Side-chain changes at the interface of a minibinder and a phage protein

The starting design is a helical minibinder of 77 residues that rests mainly its first and fourth helices against a coil containing protein from unclassified Caudoviricetes. None of the binders here has been made or tested, and structures and outcomes alike are computed.

Target sequence: MFIYTVVLEDWSFGELNDAAKYAEFDNPEEAFALHDEIDGVMESNGTGDHLFEGKLYDSVDVKVSRKK

Starting binder sequence: SRRIRKRLRILLRSLVQSDDPDLAIIGRAAQRVAEAADELDEELMERLIEAVRENAGNLSDEEVEELVRVVRVVFSP

Folding the sequences together gives this model.
């Protein structure tokens, strides 16, 4: 069984500066739906950023991992 | 389209970069399939599914079918 983690990322100069776990799901449908929603917010903001807990993030990923 | 391309890029990156060697092997095989493709269509989806099944390694049948489901989700509207 897999865990699907939606992660916010902040990239500068081609390097990952920061990452934050936003949510975890036990199914891919919810994870990719949330990804699409956040990505849409980033695209609509003009700057490509999403504010979360006082920080700006410019990328959203879904990480797939096996449950232990 | 753009959405499918982003989803696919995310999935493949996650698998290739996984600490789990079984997932990384699948990710590298799927990445080769995706790199060879001209279009993000049903044919590519089926070839990616084939890559998952052919490179299952030590994954259980249930885990393989879950990854197949993930590929189908990536391509879903």

Basic residues on binder helix 1 face the target's acidic Asp36, Asp39, Glu43 and Asp61. Helix 4 covers target Phe2, Tyr4, Pro28 and Phe32, while binder Asp20, Asp22 and Glu63 gather around target Arg66. Each step alters the best design so far, the incumbent, and its changes are kept only if predicted binding improves.

The first step, p.Glu66Asp/p.Arg69His, lies in helix 4, where Glu66 touches target Phe2 and hydrogen-bonds to Tyr4, and Arg69 touches target Pro28 and pairs with Glu29. With these changes, predicted affinity stays about where it was. The shorter Asp66 keeps only the Phe2 contact, and His69 hydrogen-bonds to target Glu29, which may stand in for the salt bridge.

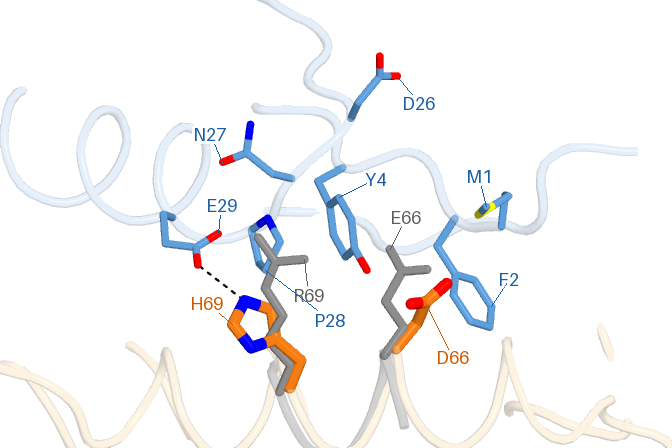
The changes p.Glu66Asp/p.Arg69His, with old side chains in gray, new ones in orange, and target residues including Phe2, Tyr4, Pro28 and Glu29 in blue. These views use one predicted model apiece and draw its polar contacts as dashes; the description keeps to bonds found in a majority of the models.

Step two is p.Ile10Val/p.Ser14Asn/p.Glu66Asp. In helix 1, Ile10 lies against target His35, Asp61 and Val62, and Ser14 meets target Lys63 and the Val64 backbone; Glu66 again starts beside target Phe2 and Tyr4. Once altered, the binder is expected to grip about as tightly as the incumbent. Val10 keeps the same neighbours, and the lost hydrogen bonds to target Val64 and Tyr4 appear dispensable in this combination.

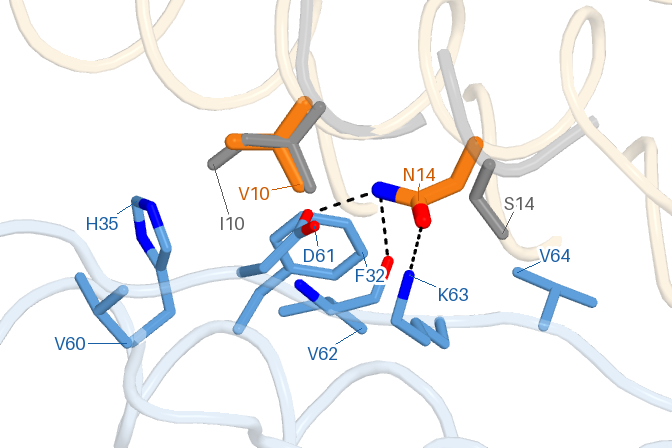
The changes p.Ile10Val/p.Ser14Asn beside target His35 and Val60 to Val64.

Step three, p.Arg13Gln/p.Val73Pro, replaces a helix 1 arginine paired with target Asp61 and a helix 4 valine seated among target Pro28, Glu29 and Phe32. The pair greatly weakens predicted binding. Gln13 has no lasting contact, and Pro73 only grazes target Glu29. Lost charge pairing, lost packing and proline's tendency to disrupt helices could all contribute.

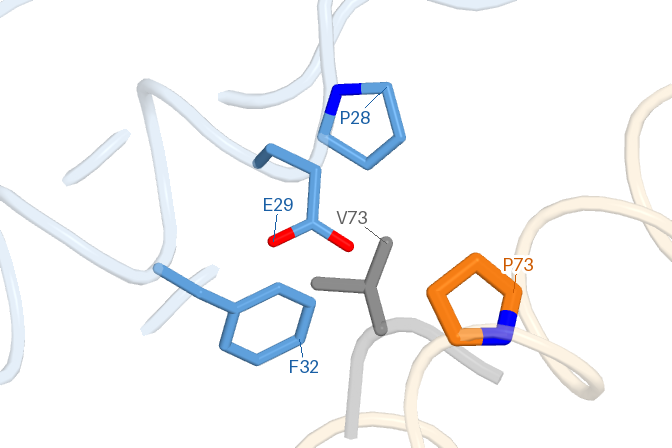
The change p.Val73Pro with target Pro28, Glu29 and Phe32.

In step four, p.Leu23Ile/p.Glu62Tyr, the helix 2 leucine starts against target Phe2 and Arg66, while Glu62 in helix 4 has no regular partner. The computed effect on binding is neutral. Ile23 preserves the leucine's contacts and Tyr62 reaches target Met1, a chain end that may offer little to hold.

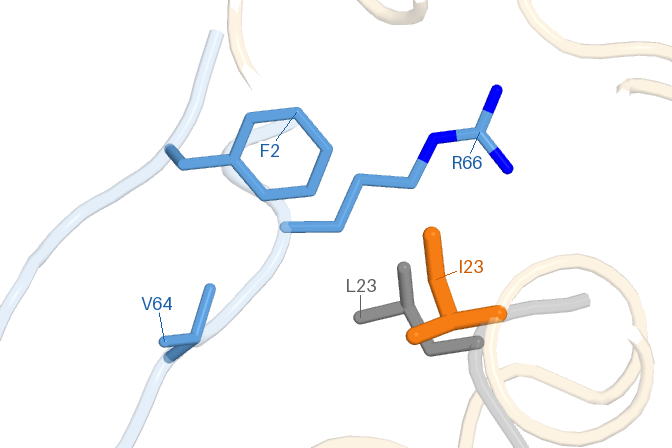
The change p.Leu23Ile with target Phe2, Val64 and Arg66.

Step five, p.Ile10His/p.Leu23Met, revisits the isoleucine beside target His35, Asp61 and Val62 and the leucine beside target Phe2 and Arg66. The prediction is a probable wash. His10 hydrogen-bonds to target His35 and the Val60 backbone, and Met23 shifts to target Val64. The new contacts may simply balance those given up.

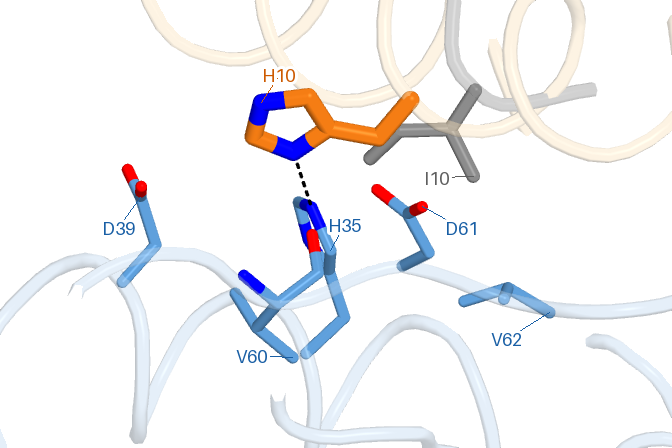
The change p.Ile10His with target His35, Asp39 and Val60 to Val62.

Step six is p.Arg7Tyr/p.Asp20Asn. Arg7 in helix 1 rests on target Phe32 and pairs with Asp36, and the loop residue Asp20 pairs with target Arg66. With these changes, modelled affinity falls steeply. Tyr7 still touches both of the arginine's partners and Asn20 skims Arg66, but neither can form a salt bridge. Lost charge complementarity is the likely cause, although the two sites cannot be separated.

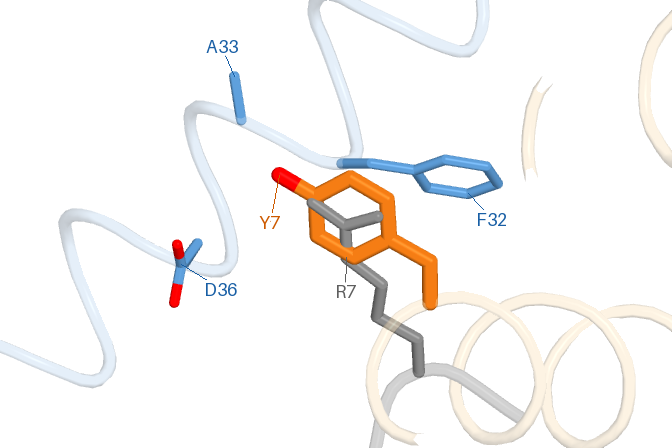
The change p.Arg7Tyr with target Phe32, Ala33 and Asp36.

Step seven, p.Ile10Val/p.Glu66Asp/p.Val70Thr, again shortens the side chains facing target His35 and Phe2, and replaces a helix 4 valine lying on target Tyr4 and Pro28. Once these changes are made, the binder is predicted to grip more tightly, and it becomes the incumbent. Thr70 keeps the valine's contacts and adds a hydrogen bond to Tyr4, which Asp66 no longer supplies. Val10 draws away from target His35, and binder Arg13 gains a salt bridge to target Glu9. Threonine offers a hydroxyl within a valine-like shape, a plausible source of the gain, but it is not tested alone.

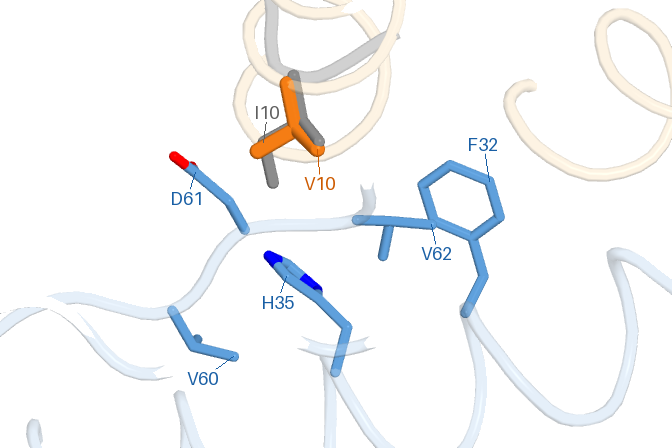
The change p.Ile10Val with target Phe32, His35, Asp61 and Val62.

On this background, step eight makes p.Leu11Tyr/p.Glu62Arg/p.Val73Ala. Leu11 in helix 1 only brushes target Phe32 and Val64, Glu62 now touches target Met1, and Val73 meets target Pro28, Glu29 and Phe32. Judged against the incumbent, the predicted effect is neutral. Tyr11 makes fuller contact, Arg62 largely leaves Met1, and Ala73 retains the valine's neighbours, suggesting that position 73 can accommodate a smaller residue that suits a helix.

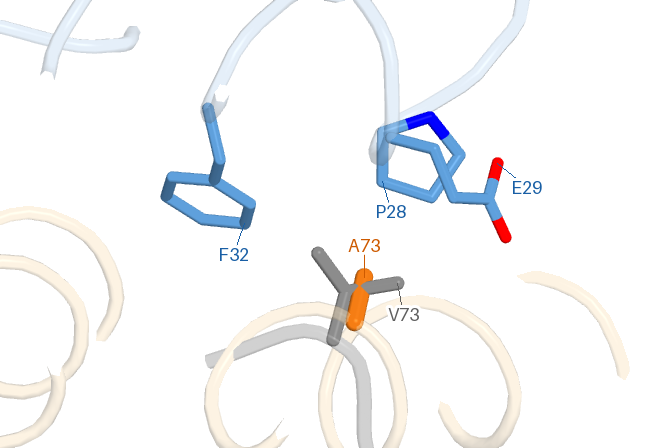
The change p.Val73Ala with target Pro28, Glu29 and Phe32.

Step nine, p.Arg2Asp/p.Glu62Phe, replaces the helix 1 partner of target Glu43 and the glutamate beside target Met1. The modelled result is probably no difference in binding. Neither new residue stays in contact with the target, so both interactions appear peripheral.

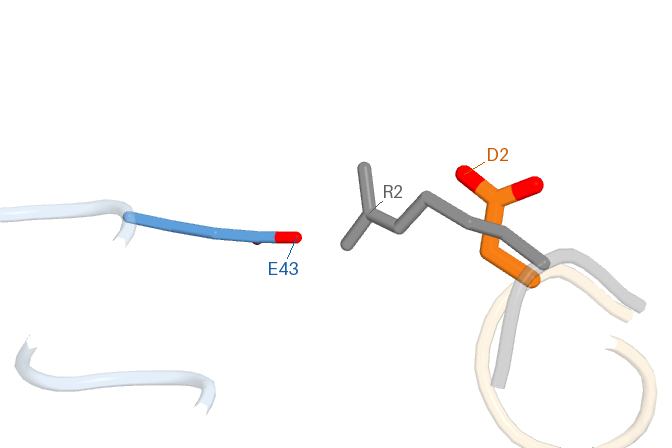
The change p.Arg2Asp with target Glu43.

Step ten is p.Arg3Ser/p.Glu63Val/p.Val74Glu. Arg3 in helix 1 pairs with target Asp36; in helix 4, Glu63 touches target Phe2 and pairs with Arg66, and Val74 lies on target Phe32. With these changes, predicted affinity drops sharply. Ser3 loses contact, Val63 keeps only Phe2, and binder Asp22 also loses its bridge to target Arg66. Glu74 sets a carboxylate against the Phe32 ring, and the cost of stripping water from that charge may compound the lost salt bridges.

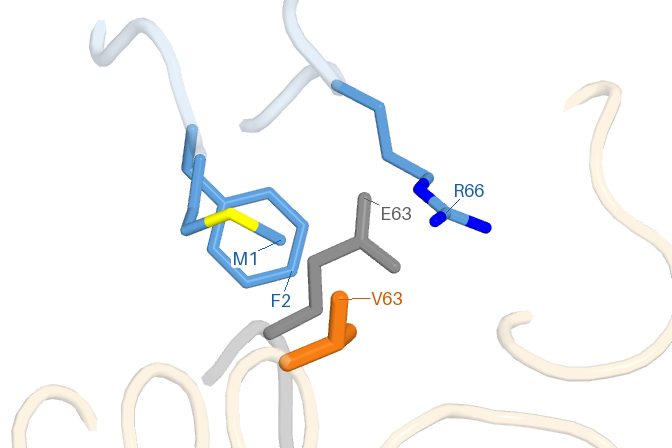
The change p.Glu63Val with target Met1, Phe2 and Arg66.

Step eleven, p.Val10Asp/p.Asp66Tyr/p.Val74Ala, alters the residues touching target Asp61 and Val62, Phe2, and Phe32, respectively. So changed, the binder is expected to hold about as tightly as the incumbent. Asp10 sits near the like charge of target Asp61 but hydrogen-bonds to His35, perhaps in compensation. Tyr66 covers target Met1 and Phe2, and Ala74 still reaches Phe32. Binder Lys6 trades its salt bridges for hydrogen bonds.

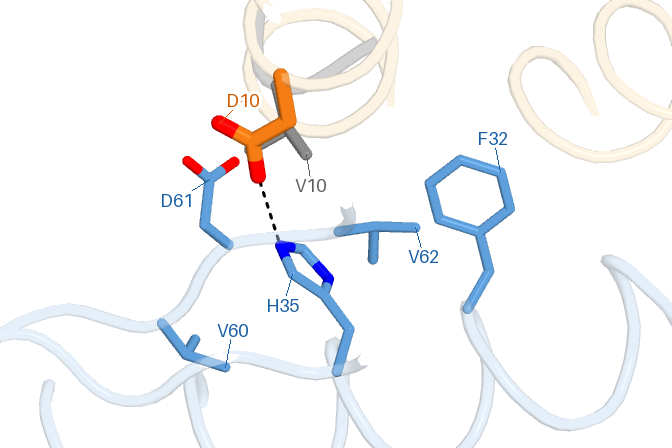
The change p.Val10Asp with target His35, Asp61 and Val62.

Step twelve, p.Arg3Lys/p.Glu35Asp, involves the arginine paired with target Asp36 and a binder helix 2 glutamate with no lasting target contact. It has no appreciable effect on computed binding. Asp35 remains uninvolved, and Lys3 touches target Asp36 without a salt bridge, which suggests that this bridge is expendable.

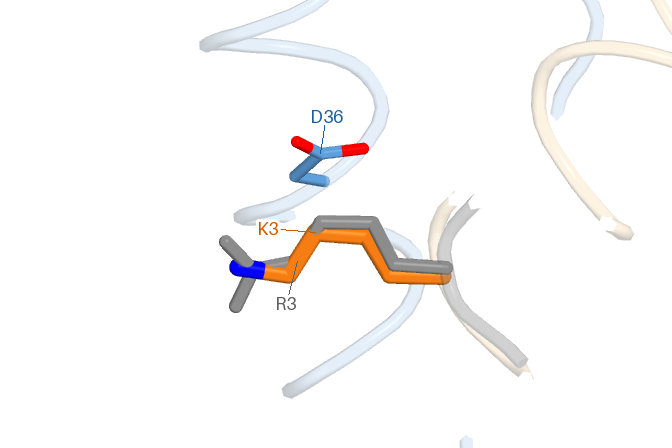
The change p.Arg3Lys with target Asp36.

Step thirteen, p.Glu62Gln/p.Leu67Asn, changes helix 4 residues resting on target Met1 and Phe2, respectively. The predicted effect on binding is neutral. Both amides make only glancing contact, and the contacts do not explain why losing the leucine's packing costs so little.

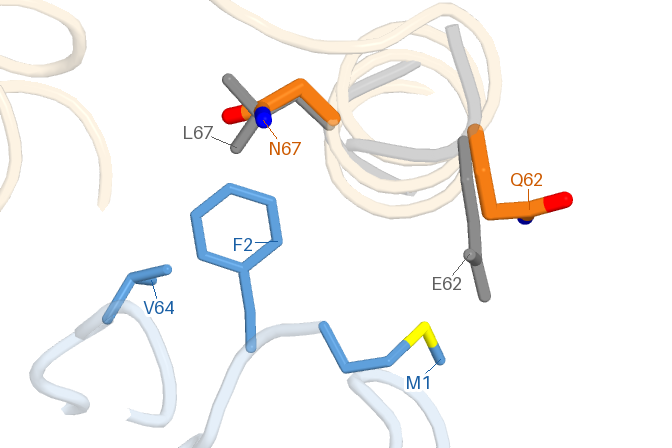
The changes p.Glu62Gln/p.Leu67Asn with target Met1, Phe2 and Val64.

Step fourteen is p.Arg3Lys/p.Val10Ile/p.Thr70Val. Arg3 pairs with target Asp36, Val10 touches target Asp61 and Val62, and Thr70 hydrogen-bonds to target Tyr4. The prediction is a probable impairment. Ile10 touches more of the target, but Val70 cannot make the hydrogen bond, and the bridges from binder positions 3 and 13 to target Asp36 and Glu9 disappear. Since Lys3 is tolerated in step twelve and position 10 accepts varied residues, the missing hydroxyl is the leading explanation, though an unproven one.

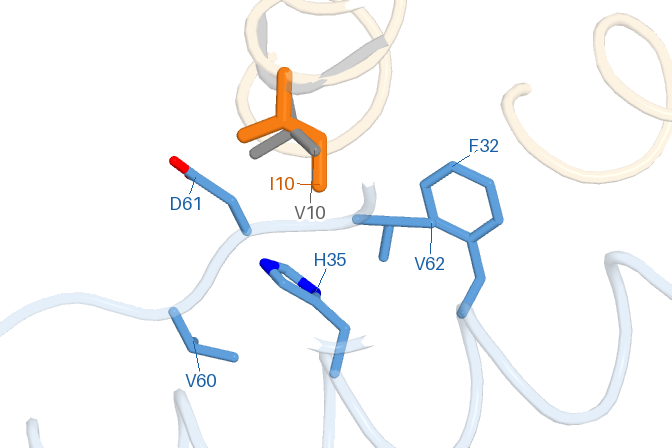
The change p.Val10Ile with target Phe32, His35, Asp61 and Val62.

Step fifteen, p.Glu62Phe/p.Glu63Asp/p.Leu67Phe, acts where Glu62 meets target Met1, Glu63 meets target Phe2 and Arg66, and Leu67 meets target Phe2. With these changes, modelled affinity is essentially unmoved. Asp63 loses the salt bridge, but both new rings lie against target Phe2, and Phe62 also reaches target Arg66. Aromatic packing may offset the lost charge pair.

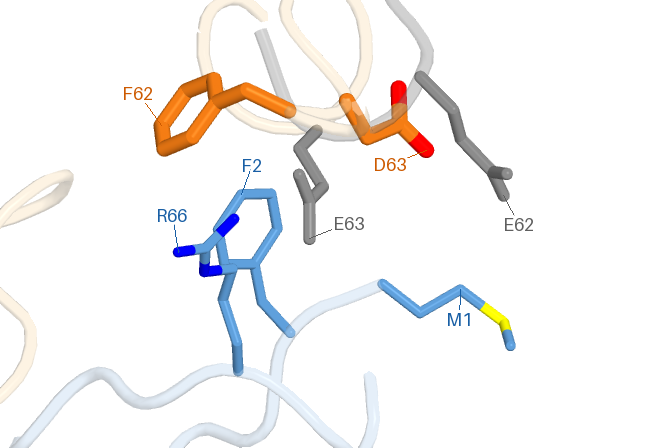
The changes p.Glu62Phe/p.Glu63Asp with target Met1, Phe2 and Arg66.

Step sixteen, p.Arg5Pro/p.Leu23Val, replaces a helix 1 arginine with no regular target partner and the leucine that, in this incumbent, touches only target Phe2. Once the pair is introduced, the binder is predicted to grip more tightly, and both changes are kept. Val23 meets target Phe2 and Arg66, while Pro5 stays out of contact. Binder Leu15 gains contact with target Val64, binder Leu59 with target Phe2, and binder Asn58 makes a backbone hydrogen bond to target Arg66. The smaller valine may let this region settle closer, but an indirect effect of the proline cannot be excluded.

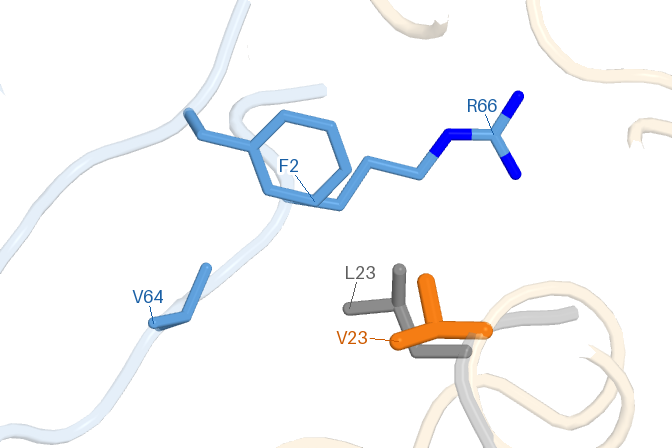
The change p.Leu23Val with target Phe2, Val64 and Arg66.

The best design overall thus carries p.Arg5Pro/p.Ile10Val/p.Leu23Val/p.Glu66Asp/p.Val70Thr. It is predicted to bind better than the starting design, and its interface is modelled with confidence.

Final binder sequence: SRRIPKRLRVLLRSLVQSDDPDVAIIGRAAQRVAEAADELDEELMERLIEAVRENAGNLSDEEVEDLVRTVRVVFSP

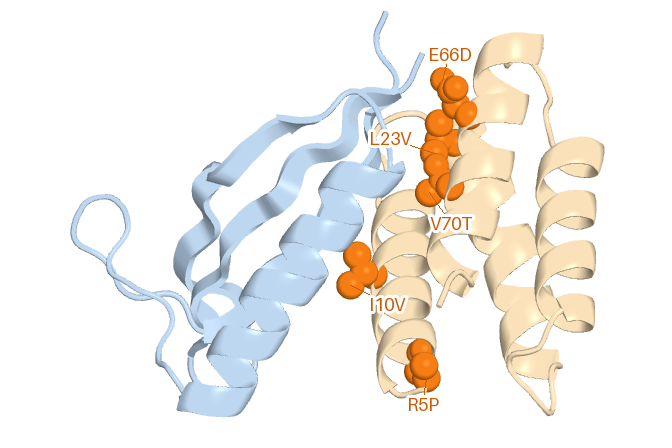
The final complex, with the target pale blue, the binder pale orange and the side chains that differ from the start as orange spheres.

For this target, the predictions favor compact, uncharged side chains flanked by complementary charges. Helix 1 should present basic residues to the acidic patch, notably Arg7 to target Asp36, while acidic residues at binder positions 20, 22 and 63 surround target Arg66. The favored design places threonine at position 70 to hydrogen-bond with target Tyr4, valine at 23 against target Phe2 and Arg66, and small nonpolar residues at 73 and 74 over target Phe32. Binder positions 2, 10, 62, 66 and 67 appear permissive. The predictions disfavor proline at 73, a carboxylate at 74 and the removal of several salt bridges around target Asp36 and Arg66 together, although each of these lessons rests on changes made in combination.